Side-chain chemistry in a minibinder against PilT

A protein surface that mixes exposed leucines, charged side chains and free backbone groups poses an awkward chemical problem. A binder has to cover the greasy parts without stripping water from polar groups and leaving them unpaired. Here that surface belonged to the twitching motility protein PilT from Cyanophyceae, and its partner was a 68-residue minibinder. All structures and binding outcomes below were computed predictions, and none came from an assay.

Target sequence: MRIDEALVGVSRLFLDTAPVIYQVERIPHFMDVIDPIFDRLDRDITSVISPVTLAECLGAAIRLNLVTLEQTYLNLLDRKDVIFVETTLAIARETARIRFKYNFLQLADALQVATALQSGCEAFLTNNAQLKQVKELRMLVVKEMQV

Starting binder sequence: MMSRKAVAALIEEFKEKIFPSGNIDVIEYAITFMKRQLASGRLLTEADKERVREFIAEAEKALAEARQ

Each variant was built on and compared with the best design so far, called the reference.

1. The model suggested that Phe33→Leu greatly enhanced recognition of the target. In the binder's second helix, Phe33 had rested against target Glu25 and Leu69, and leucine kept only the Glu25 contact. Binder Tyr29 took up packing on Leu69, while the backbone of binder Ser40 gained a hydrogen bond to target Arg26. The aromatic ring may have been too bulky to let its neighbours settle. This variant became the reference.

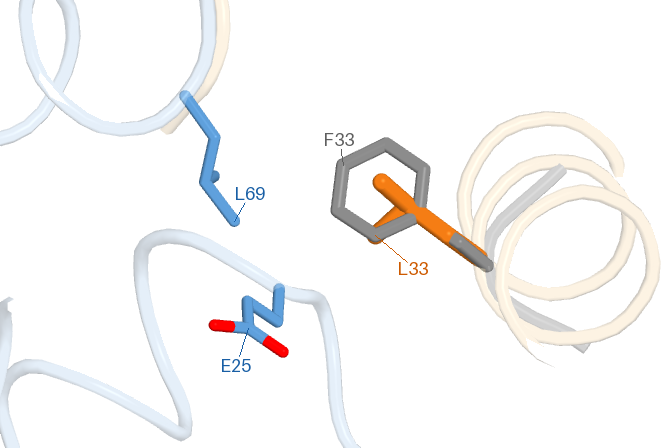
Phe33→Leu beside target Glu25 and Leu69, with the old side chain gray, the new one orange and target residues blue. The close-ups each come from a single predicted structure, whose polar contacts are dashed; the text follows the consensus of the predictions, so the two can differ.

2. With Arg36→Asn, the binder was predicted to grip the target better. This second-helix arginine had lain along target Arg26, Ile27 and Pro28. Asparagine gave up Ile27, and binder Gln37 gained a hydrogen bond to the backbone of target Glu25. A short, neutral side chain probably fitted more easily against this arginine-bearing loop. The change was carried forward.

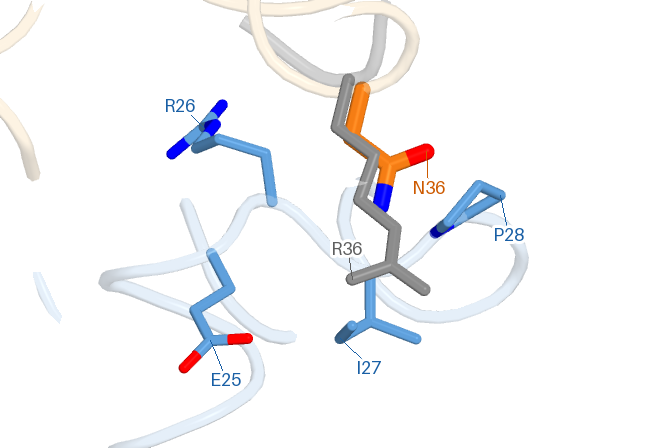
Arg36→Asn with target Glu25, Arg26, Ile27 and Pro28.

3. Following Leu33→Ile and Gln37→Ser, predicted binding was sharply reduced. Isoleucine touched target Leu69 as well as Glu25, but serine lost the bond to the Glu25 backbone and found no steady partner. New bonds from binder Asn36 and Ser40 to the target backbone did not compensate. Either isoleucine's branching close to the helix or serine's short reach could have been responsible, and neither change was kept.

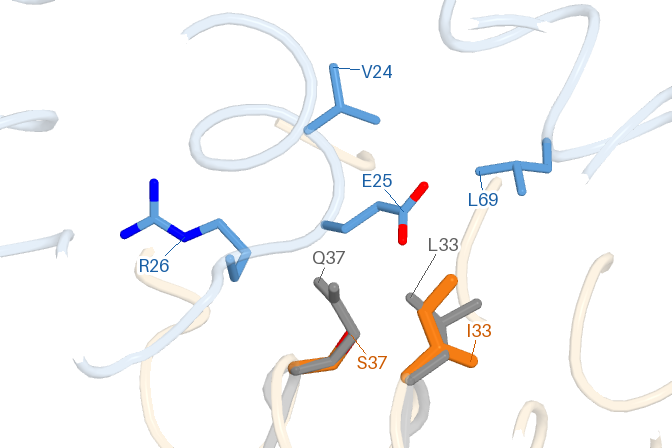
Leu33→Ile and Gln37→Ser near target Val24, Glu25, Arg26 and Leu69.

4. For the variant combining Glu13→Met and Ser40→Trp, the computed result was a large loss in binding relative to the reference. From the first helix, Glu13 had hydrogen-bonded to the backbone of target Val67 and Thr68 and to the Thr68 side chain. Methionine merely leaned on target Leu66. In the binder's loop, tryptophan traded a side-chain bond to target Arg26 for packing on Arg26, Pro28 and Met31. Losing the glutamate's bonds was a plausible cause, though the two changes were not separated.

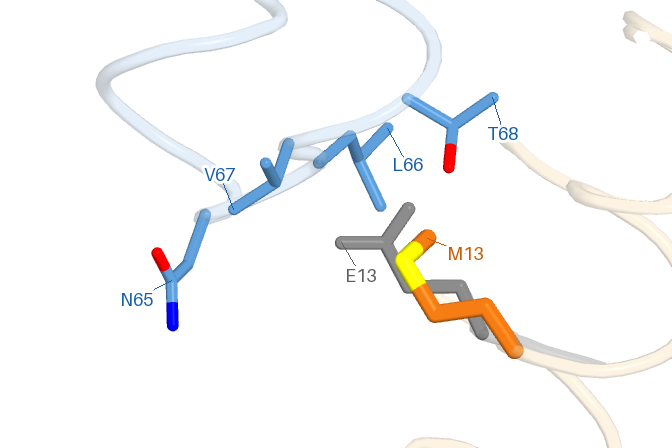
Glu13→Met beside target Asn65, Leu66, Val67 and Thr68.

5. Glu13→Lys, within the binding region, disfavored binding in the model. Lysine bonded to the backbone of target Asn65 instead of Val67 and Thr68, and binder Val26 lost contact with target Leu64. A carboxylate can accept hydrogen bonds from backbone NH groups exposed at the start of a helix, where Val67 and Thr68 sat. Lysine's ammonium group can only donate, which probably explained the loss.

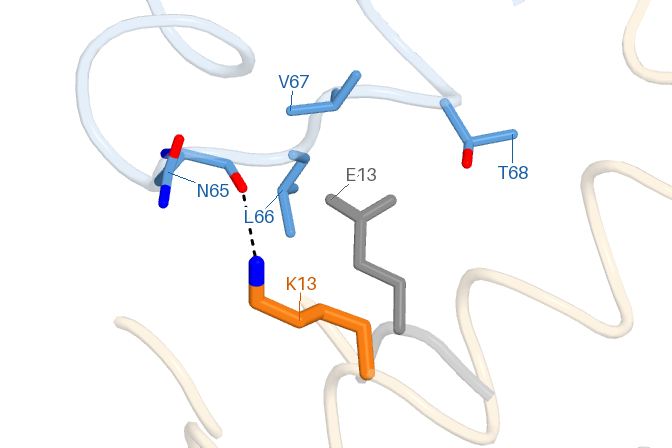
Glu13→Lys with the target stretch from Asn65 to Thr68.

6. The predicted interface with Met1→Asn was likely about as good as that of the reference. The binder's first residue kept its backbone bond to target Gln23, added another, and exchanged packing on target Arg26 for a hydrogen bond. Binder Gln37 also reached the backbone of target Val24. Exposed hydrogen bonds compete with water, which may be why the additions brought no clear benefit. Methionine stayed.

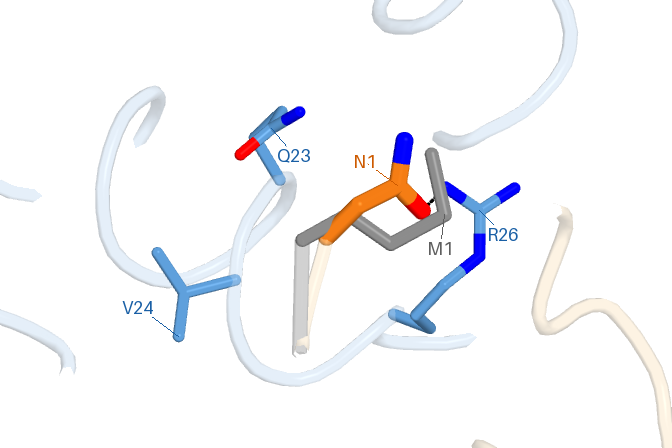
Met1→Asn near target Gln23, Val24 and Arg26.

7. The model suggested that Glu13→Asp together with Asn36→His severely hindered recognition. Aspartate kept the bond to the target Thr68 side chain but lost the backbone bonds and the packing on Leu66 and Val67. Histidine touched target Pro28 but no longer Arg26. Aspartate has glutamate's charge with one methylene less, so reach may have mattered at position 13, although the histidine could have shared the blame.

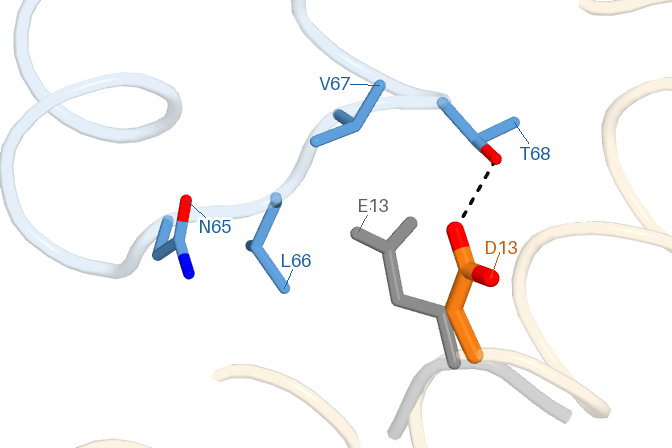
Glu13→Asp alongside target Asn65, Leu66, Val67 and Thr68.

8. With Leu33→Tyr, the binder was expected to grip the target far less well. Tyrosine contacted target Glu25 and Leu69, just as phenylalanine had. Meanwhile binder Met1 lost its hold on target Gln23 and Arg26, and binder Ser40 lost a bond to Arg26. Both aromatic residues had now fared much worse than leucine, supporting the idea that a ring here disturbed the surrounding fit.

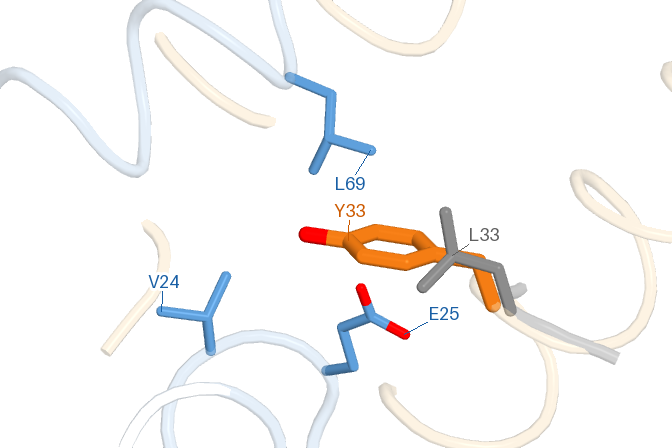
Leu33→Tyr with target Val24, Glu25 and Leu69.

9. Following Leu10→Phe, modelled binding was enhanced. This first-helix leucine had touched only target Thr68, whereas the ring also reached Leu66, from which binder Glu13 and Phe14 withdrew. Binder Leu33 gained contact with target Leu69, and binder Gln37 moved its bond from the backbone of target Glu25 to that of Val24. The broader side chain presumably covered the hydrophobic patch better. This became the new reference.

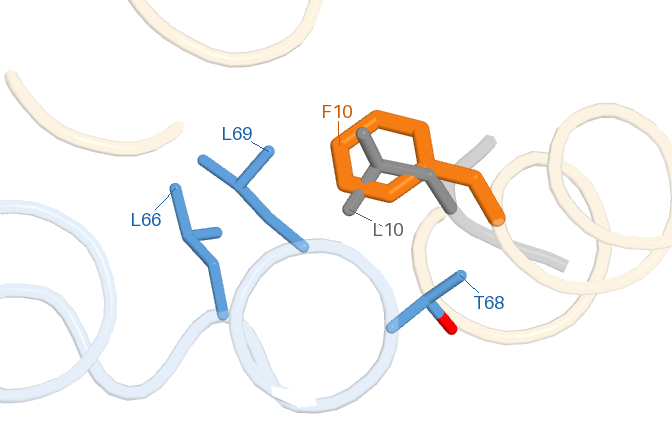
Leu10→Phe beside target Leu66, Thr68 and Leu69.

10. Pairing Ile18→Met with Ser40→Glu gave a large predicted loss relative to the reference. In the first helix, residue 18 shifted from target Leu66 to the polar Asn65. Glutamate lay against target Arg26 and Met31, but bonded to the arginine only through its backbone and formed no salt bridge. Poorer cover for Leu66 or an unpaired charge might each have been costly, and the reference stood.

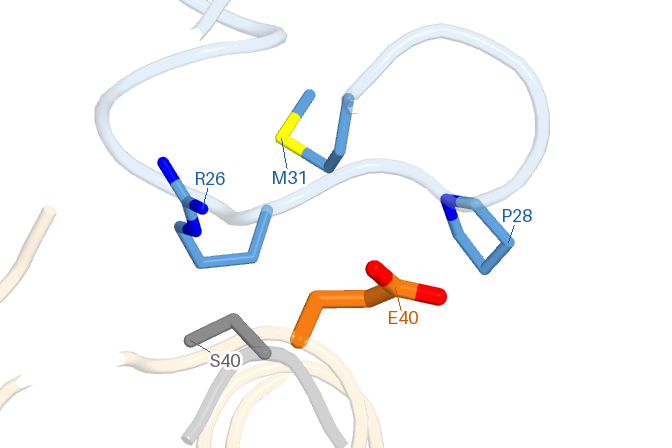
Ser40→Glu near target Arg26, Pro28 and Met31.

11. Phe14→Val in the first helix and Gly41→Asn in the loop together favored binding in the model. Neither original residue had a steady target contact in the reference, and the replacements only grazed target Leu66 and Arg26, respectively. Their own contacts therefore explained little. The benefit may have been indirect, since binder Glu13 and Val26 gained packing on target Leu66, and binder Tyr29 on Leu69, although binder Ile18 and Ser40 lost some packing. Both changes were carried forward, with no way to divide the credit.

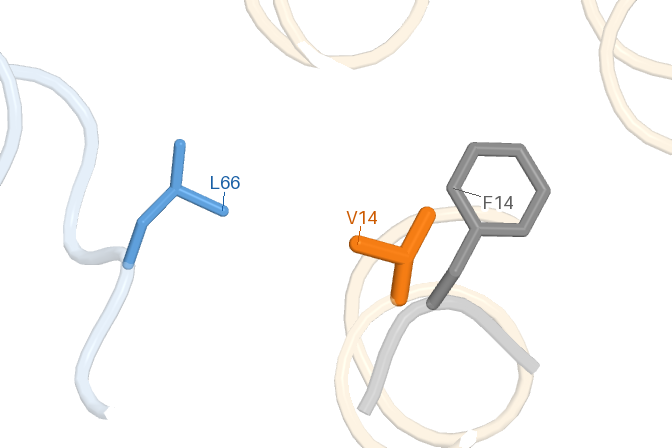
Phe14→Val with target Leu66.

12. The computed interface with Gln37→Arg was likely far worse than that of the reference. The second-helix glutamine's bond to the target Val24 backbone disappeared, and the new positive charge sat close to target Arg26. Binder Met1 also lost its bonds to target Gln23. Repulsion between the two arginines was the simplest interpretation.

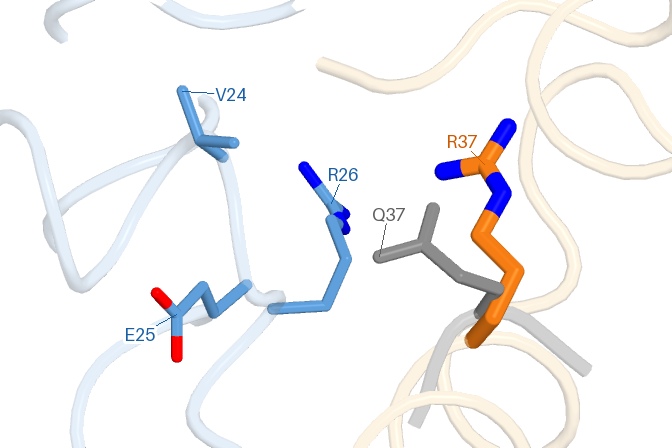
Gln37→Arg beside target Val24, Glu25 and Arg26.

13. The model suggested that Gln37→Met left recognition essentially unaffected. Methionine also gave up the bond to target Val24, but it nestled against Glu25 and Arg26 while binder Asn36 bonded to the Glu25 backbone. The glutamine's bond thus seemed replaceable, which strengthened the case that charge had been arginine's problem. The reference kept Gln37.

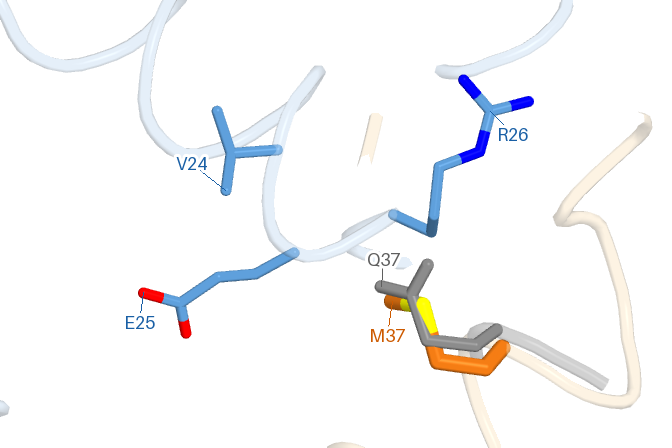
Gln37→Met beside target Val24, Glu25 and Arg26.

14. With Ser40→Tyr, the predicted grip on the target was about the same. The backbone bond to target Arg26 survived, and packing on Arg26, Pro28 and Met31 apparently offset the loss of serine's side-chain bond. Tryptophan had made the same contacts in variant 4, which pointed toward Glu13→Met as the main liability there without proving it. Serine was retained.

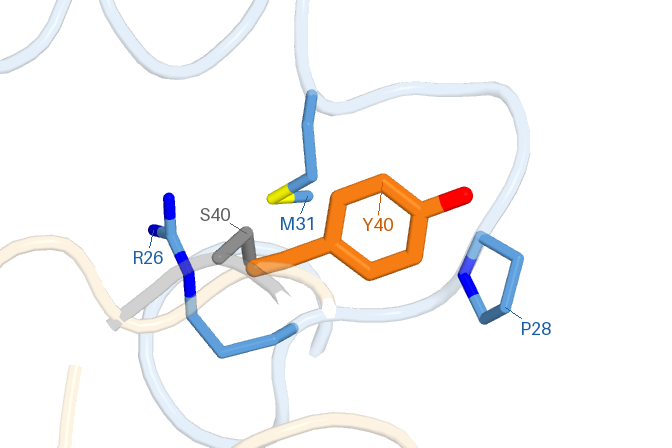
Ser40→Tyr with target Arg26, Pro28 and Met31.

15. Following Asn36→Gln, computed binding was greatly reduced. Asparagine had sat against target Arg26 and Pro28, but the variant could not be placed on the target reliably, so its contacts offered no explanation. Because the two amides differ by a single methylene, a tight limit on length was one possibility, consistent with the earlier preference for asparagine over arginine.

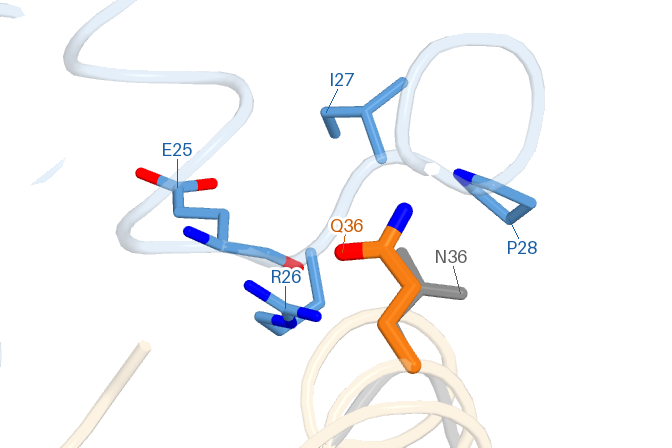
Asn36→Gln laid onto the earlier design's pose, with target Glu25, Arg26, Ile27 and Pro28.

16. For Lys17→Arg, predicted binding was roughly on a par with the reference. From the first helix, both side chains hydrogen-bonded to the backbone of target Asn65, and arginine added some packing on that residue. Either long hydrogen-bond donor seemed adequate, and lysine remained.

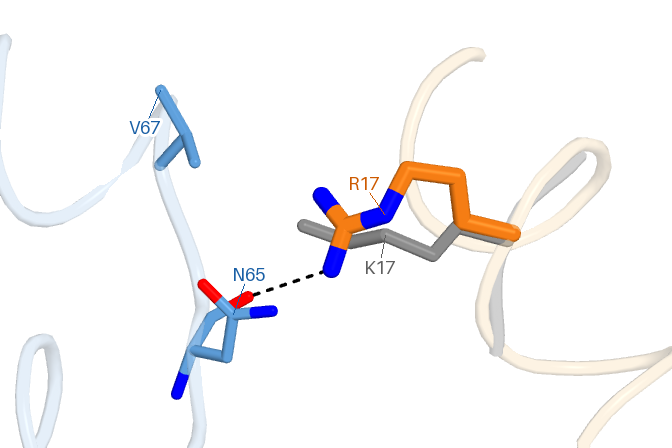
Lys17→Arg near target Asn65 and Val67.

The best design overall was variant 11, which carried Leu10→Phe, Phe14→Val, Phe33→Leu, Arg36→Asn and Gly41→Asn. It was predicted to bind far better than the starting design, and its interface was modelled with confidence.

Final binder sequence: MMSRKAVAAFIEEVKEKIFPSGNIDVIEYAITLMKNQLASNRLLTEADKERVREFIAEAEKALAEARQ

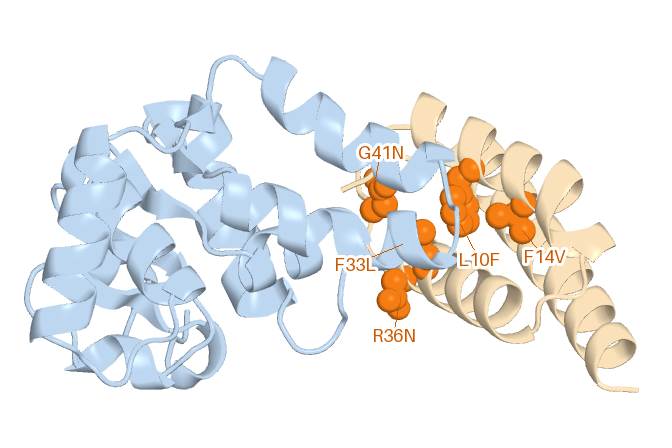
The whole final complex, with the target pale blue, the binder pale orange and side chains that differ from the start as orange spheres.

Taken together, the predictions favored a binder that engaged two neighbouring regions of PilT. Around target Leu64, Leu66 and Leu69, they favored hydrophobic cover from binder Phe10, Val26, Tyr29 and Leu33, although positions 26 and 29 were never varied. An aromatic ring helped at binder position 10, whereas position 33 did best with leucine. The polar edge of that patch suited a glutamate at binder position 13, reaching the backbone of target Val67 and Thr68, and a lysine or arginine at 17 for the backbone of target Asn65.

Along target Gln23 to Pro28, the predictions favored a compact asparagine at binder position 36 and a neutral glutamine or methionine at 37. Binder positions 1 and 40 bonded partly through their backbones and tolerated asparagine and tyrosine, respectively. Binder Arg42, also never varied, formed salt bridges with target Asp35 and Asp39 despite lying near Arg26. The clearest things to avoid in the binder were an aromatic ring at 33, a longer side chain at 36, a positive charge at 37 and loss of the glutamate at 13.